Mutating an antibody Fv against a rhodanese-like protein

The target was a rhodanese-like domain-containing protein from Burkholderiales.

Target sequence: MAARSVNRRDLLTLALAGVGVMWFVATNKKPSVHYTVPEVDLASAKALIDAGAKVIDVRTEKQFKARHLPNAALISLEVLRVGIPASLLAAKESRIVVYCGDGTSTGPEATHILVQAGFTNVANMKSGIEGWSSAGLPTVQG

Starting Fv, numbered sequentially along each chain: VH: DVQLQESGPGLVKPSQSLSLTCSVTGYSKTRIFRDSWIRQFPGNKLEWMGYIFDDGIKKFNPSLKSRFSITRDTSKNQFFLKLNSVTTEDTATYYCTRRQFGTSLKDFWGQGTSVTVSS VL: DIQLTQTTSSLSASLGDRVTISCRASQDVNIFLNWYQQKPDGTVKLLIYYSSNLQSGVPSRFTASGSGRDYSLAISNLEQEDIATYFCQQVFSPPYTFGGGTKLEIK

All structures and outcomes here were predicted by a model, and none was measured.

The first mutant was VH R34E/F53R/G102L. VH R34 (CDR-H1) had grazed target A47, VH F53 (CDR-H2) had rested on target A47, L48 and A51, and the backbone of VH G102 (CDR-H3) had hydrogen-bonded to target S44 and the D41 backbone. The mutations were predicted to make the Fv far less sticky than its parent, the starting design. It could not be placed reliably on the target, and no single mutation could be blamed.

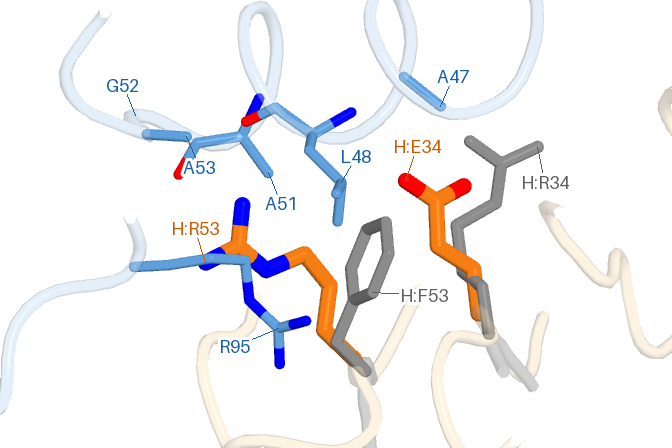
VH F53R/R34E is overlaid on the parent's pose near target A47, L48, A51 and R95, with old side chains gray, new ones orange and target residues blue. In every panel, a dashed line is a polar contact in that particular model; the discussion ignores those that don't recur across predictions.

VH G102F changed only the glycine that bonded to target D41 and S44. Predicted affinity moved sharply downward, and no dependable pose emerged. With the two backbones so close, there was probably no room for a ring.

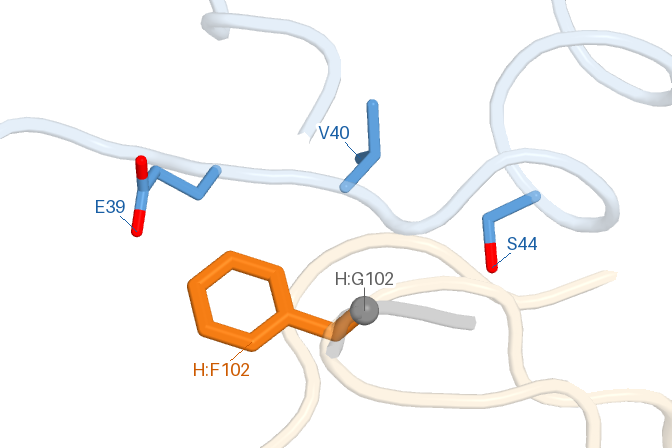
VH G102F is overlaid on the parent's pose beside target E39, V40 and S44.

VH T103D replaced a CDR-H3 threonine that lay against target K126. By the model's reckoning, this was a weaker binder than the parent. Its placement was uncertain, but repulsion from target E39 and D41 may have outweighed any attraction to the lysine.

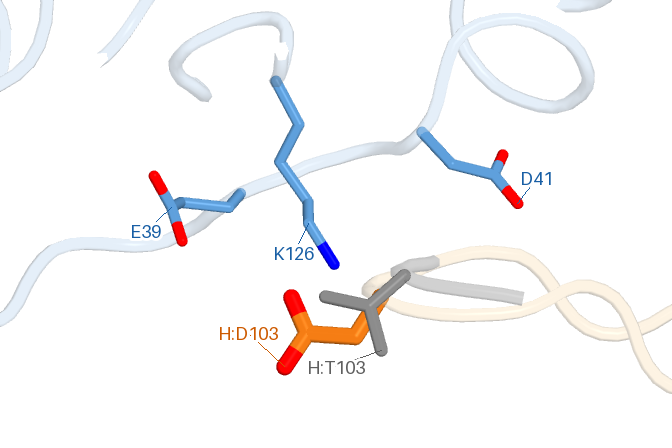
VH T103D is shown with target E39, D41 and K126.

VH D55E/G102D came with VL N30T. VH D55 (CDR-H2) had formed a salt bridge with target R95, VH G102 had held target D41 and S44, and VL N30 (CDR-L1) had brushed target P138. The combination left the modelled Fv much less sticky, with no reliable pose. Losing the glycine was a plausible cause, though the other mutations may have contributed.

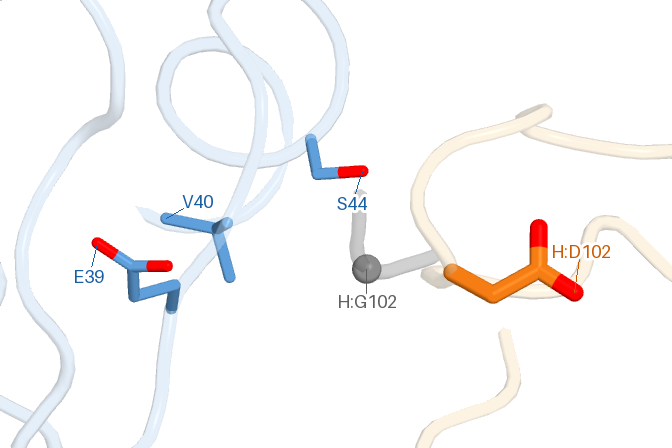
VH G102D is overlaid on the parent's pose near target E39, V40 and S44.

VH F101Y added a hydroxyl to the CDR-H3 ring that sat on target S44 and A47. Computed affinity went down, and the binding geometry was unresolved. A polar tip may have been costly to bury against this helix without a hydrogen-bond partner.

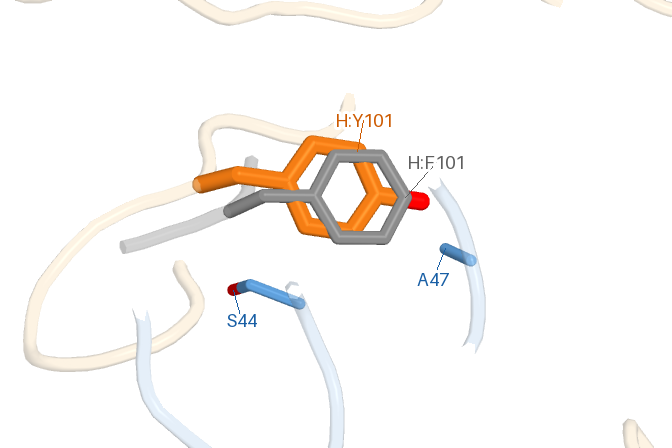
VH F101Y is shown beside target S44 and A47.

VH I32F enlarged a CDR-H1 side chain that leaned on target L48. The model judged it a weaker binder than the parent and could not settle on a pose. A rigid ring perhaps fitted this spot less well than the smaller, branched isoleucine.

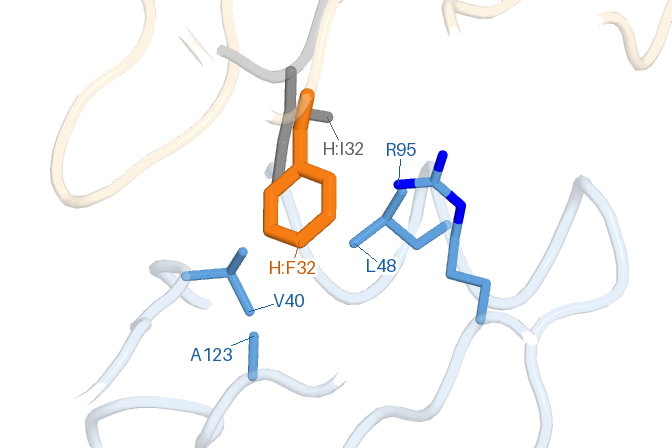
VH I32F is shown among target V40, L48, R95 and A123.

VH I57K was paired with VL F92Y. VH I57 (CDR-H2) had only skimmed target A51, and VL F92 (CDR-L3) had made no consistent contact. The pair was predicted to make the Fv far stickier, and this mutant became the parent. VH K57 still only skimmed target A51, while VL Y92 made a backbone hydrogen bond to target K46. Either a better-seated loop or added positive charge near target D50 could have helped.

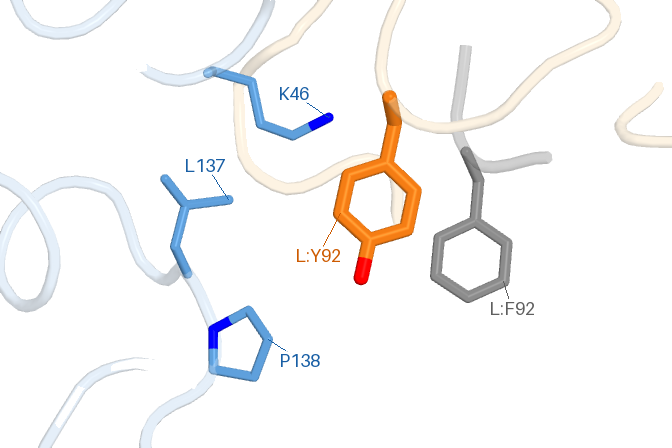
VL F92Y is shown with target K46, L137 and P138.

VL V91A trimmed a CDR-L3 residue in light contact with target K46 and D50. Predicted affinity rose, and the mutation was carried forward. The alanine grazed only target K46, but VH L105 gained contact with target S44, so the smaller side chain may have let the neighbouring loops settle closer.

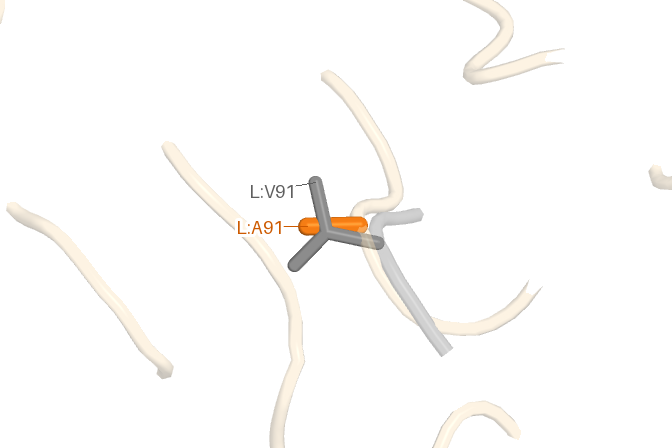
VL V91A is shown with no target residue near enough to draw.

VL Y92F took the hydroxyl back off the residue whose backbone bonded to target K46. The model rated it about as good a binder as the parent, which stayed in place with its tyrosine. The phenylalanine kept the backbone bond, although VH L105 lost its contact with target S44. The hydroxyl thus seemed dispensable here. That hinted that VH I57K had mattered in the earlier gain, though its sparse contacts did not explain why.

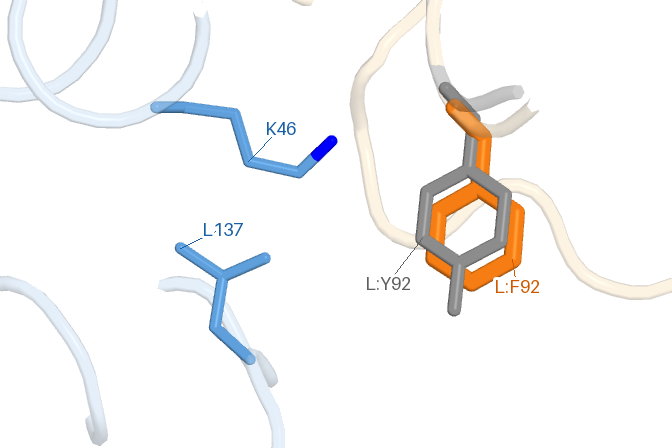
VL Y92F is shown beside target K46 and L137.

VH L105I came with VL N30K/S51N. VH L105 (CDR-H3) had rested against target A43 and S44, VL N30 had brushed target A135, G136 and L137, and VL S51 (CDR-L2) had no lasting contact. The set made the Fv stickier in the prediction, giving a new parent. VH I105 retained target A43, VL K30 just reached target G136, and VL N51 stayed out of steady contact. These contacts did not account for the gain or single out any mutation.

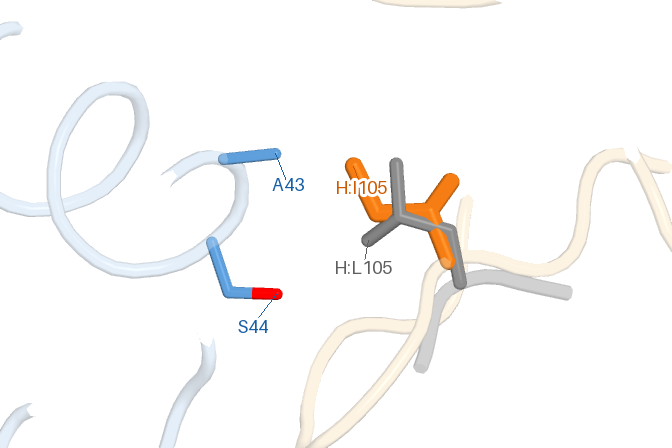
VH L105I is shown with target A43 and S44.

VH G102E put an acidic side chain on the position bonded to target D41 and S44. Computed affinity fell steeply. Both backbone hydrogen bonds survived, but VH T103 lost its contact with target E39. Keeping those bonds was apparently not enough, and crowding, perhaps with charge repulsion, was the likely cost.

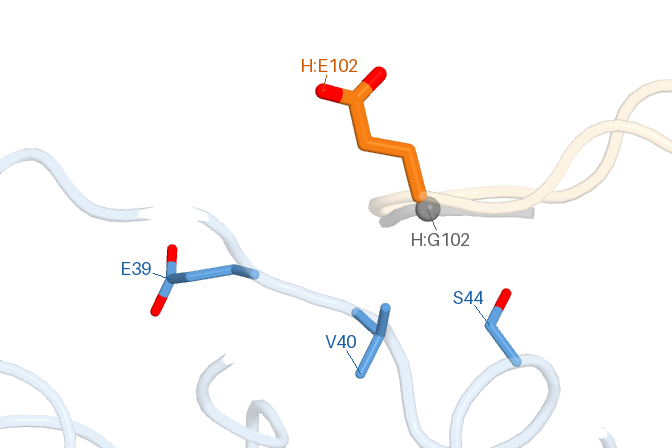
VH G102E is shown near target E39, V40 and S44.

VH F101W/I105L was combined with VL Y92L. VH F101 had covered target S44 and A47, VH I105 had met target A43, and VL Y92 had its backbone bond to target K46. By the model's estimate, this was a far weaker binder than the parent, with no trustworthy pose. Tryptophan may have been too bulky against the helix, but its effect could not be separated from the others.

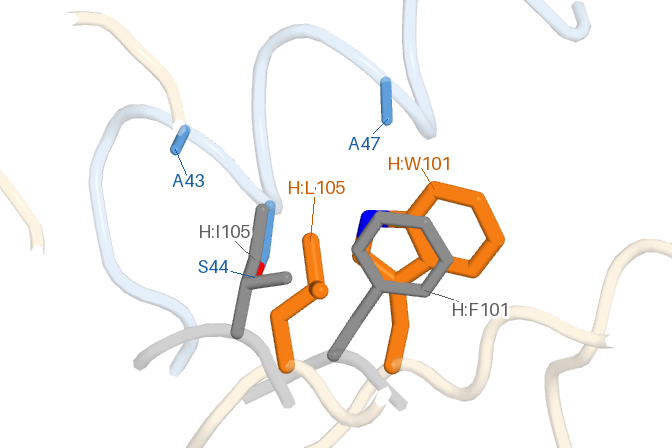
VH F101W/I105L is shown with target A43, S44 and A47.

VH Y51F/K57A/F101L altered two loops. In CDR-H2, VH Y51 had grazed target D50 and A51 and VH K57 had grazed target A51, while in CDR-H3, VH F101 had sat on target S44 and A47. The Fv was predicted to become less sticky. VH F51 had no steady contact, VH A57 still grazed target A51, and VH L101 met target S44 and L48. VL A91 gained a backbone hydrogen bond to target K46, but VH K59 lost its bond to the target D50 backbone. That loss, or removal of the ring or the charge, might have been responsible.

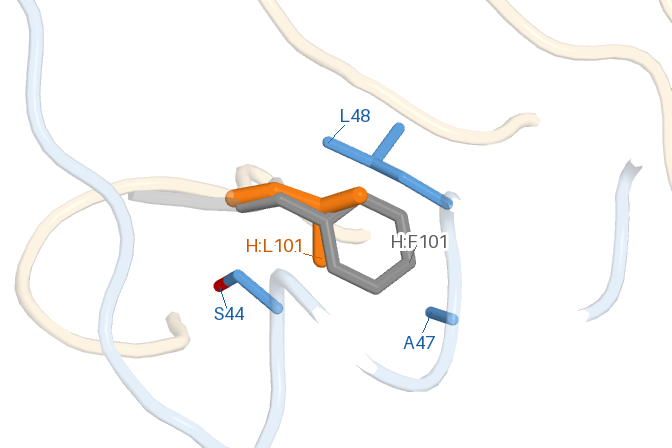
VH F101L is shown beside target S44, A47 and L48.

VH G102F and VL Y92R changed two residues that bonded through their backbones, the first to target D41 and S44 and the second to target K46. Modelled affinity dropped a long way. VL R92 kept its bond and VH R31 gained one to the target T120 backbone, but VH F102 held only target D41. Since VH G102F had been very costly alone, it was the likelier cause.

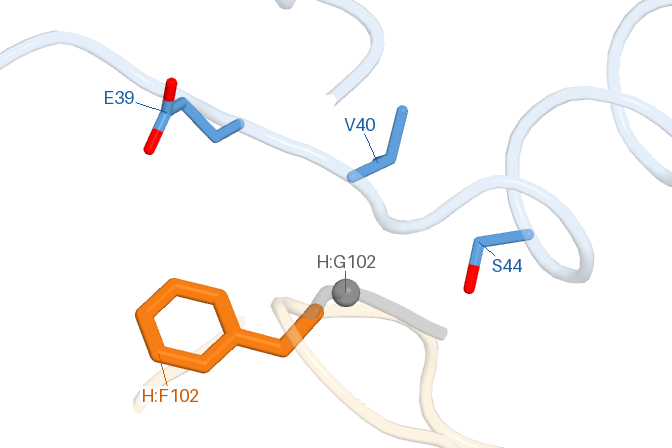
VH G102F is shown with target E39, V40 and S44.

VL Y50A removed a CDR-L2 ring that lay against target A43 and K46. The model reckoned this a stronger binder than the parent, which it replaced. The alanine hardly reached target A43, but VL Y92 now pressed against target K46 and L137, and VH R31 bonded to the target T120 backbone. The old ring may have obstructed a better overall fit despite making contacts of its own.

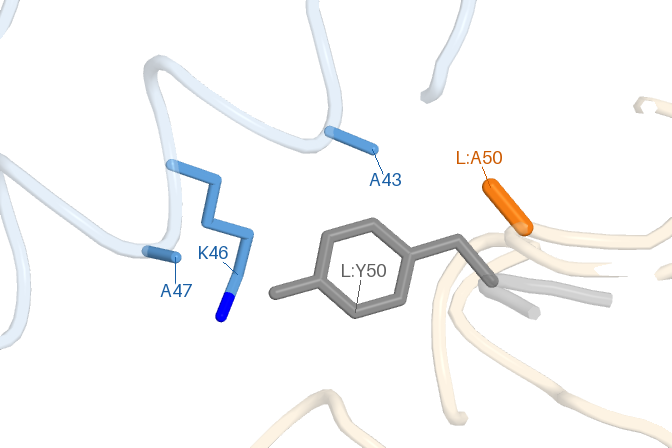
VL Y50A is shown near target A43, K46 and A47.

VH G102L put a branched hydrophobic residue in place of the glycine bonded to target D41 and S44. It rendered the Fv far less sticky in the model. Both bonds vanished, and the leucine merely brushed target E39 and V40. VH F53 also lost target A47, and VH T103 lost target E39 and K126, suggesting that the added bulk had pried this part of the interface apart.

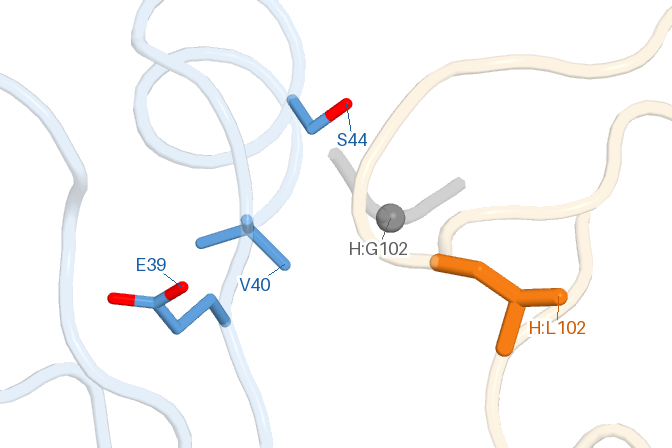
VH G102L is shown beside target E39, V40 and S44.

The best design overall was the VL Y50A mutant, which carried VH I57K/L105I and VL N30K/Y50A/S51N/V91A/F92Y. It was predicted to bind far better than the starting Fv, with a confidently modelled interface.

Final Fv: VH: DVQLQESGPGLVKPSQSLSLTCSVTGYSKTRIFRDSWIRQFPGNKLEWMGYIFDDGKKKFNPSLKSRFSITRDTSKNQFFLKLNSVTTEDTATYYCTRRQFGTSIKDFWGQGTSVTVSS VL: DIQLTQTTSSLSASLGDRVTISCRASQDVKIFLNWYQQKPDGTVKLLIYANSNLQSGVPSRFTASGSGRDYSLAISNLEQEDIATYFCQQAYSPPYTFGGGTKLEIK

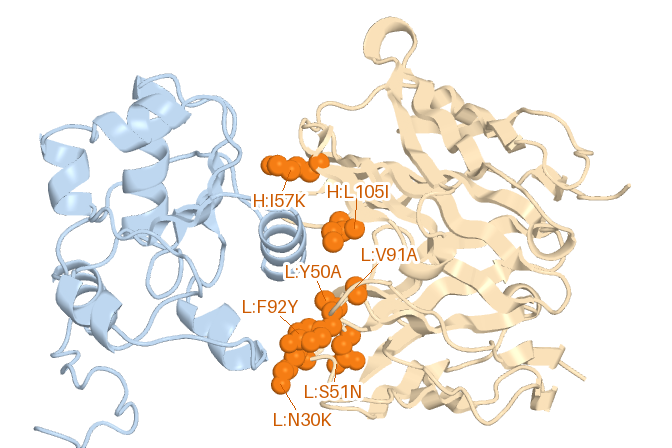
The final complex is shown with the target pale blue, the Fv pale orange and side chains that differ from the start as orange spheres.

Above all, the predictions favored glycine at VH 102, with its backbone against target D41 and S44. Aromatic, aliphatic and acidic replacements were each heavily penalized. Along the target helix, they favored phenylalanine over tyrosine at VH 101 and isoleucine over phenylalanine at VH 32. Beside target E39 and K126, they preferred threonine to aspartate at VH 103.

The favored interface also had hydrophobic contacts from VH F53, VH I105, VL F32 and VL Y49, salt bridges from VH D54 and D55 to target R95, and a hydrogen bond from VH K59 to the target D50 backbone, though none of these positions was tested alone. The lysines at VH 57 and VL 30 likewise arrived only with other mutations. Around target K46, the predictions preferred small alanines at VL 50 and VL 91 and accepted either tyrosine or phenylalanine at VL 92. They argued mainly against extra bulk where the Fv already sat close, and against negative charge in CDR-H3 facing target E39 and D41.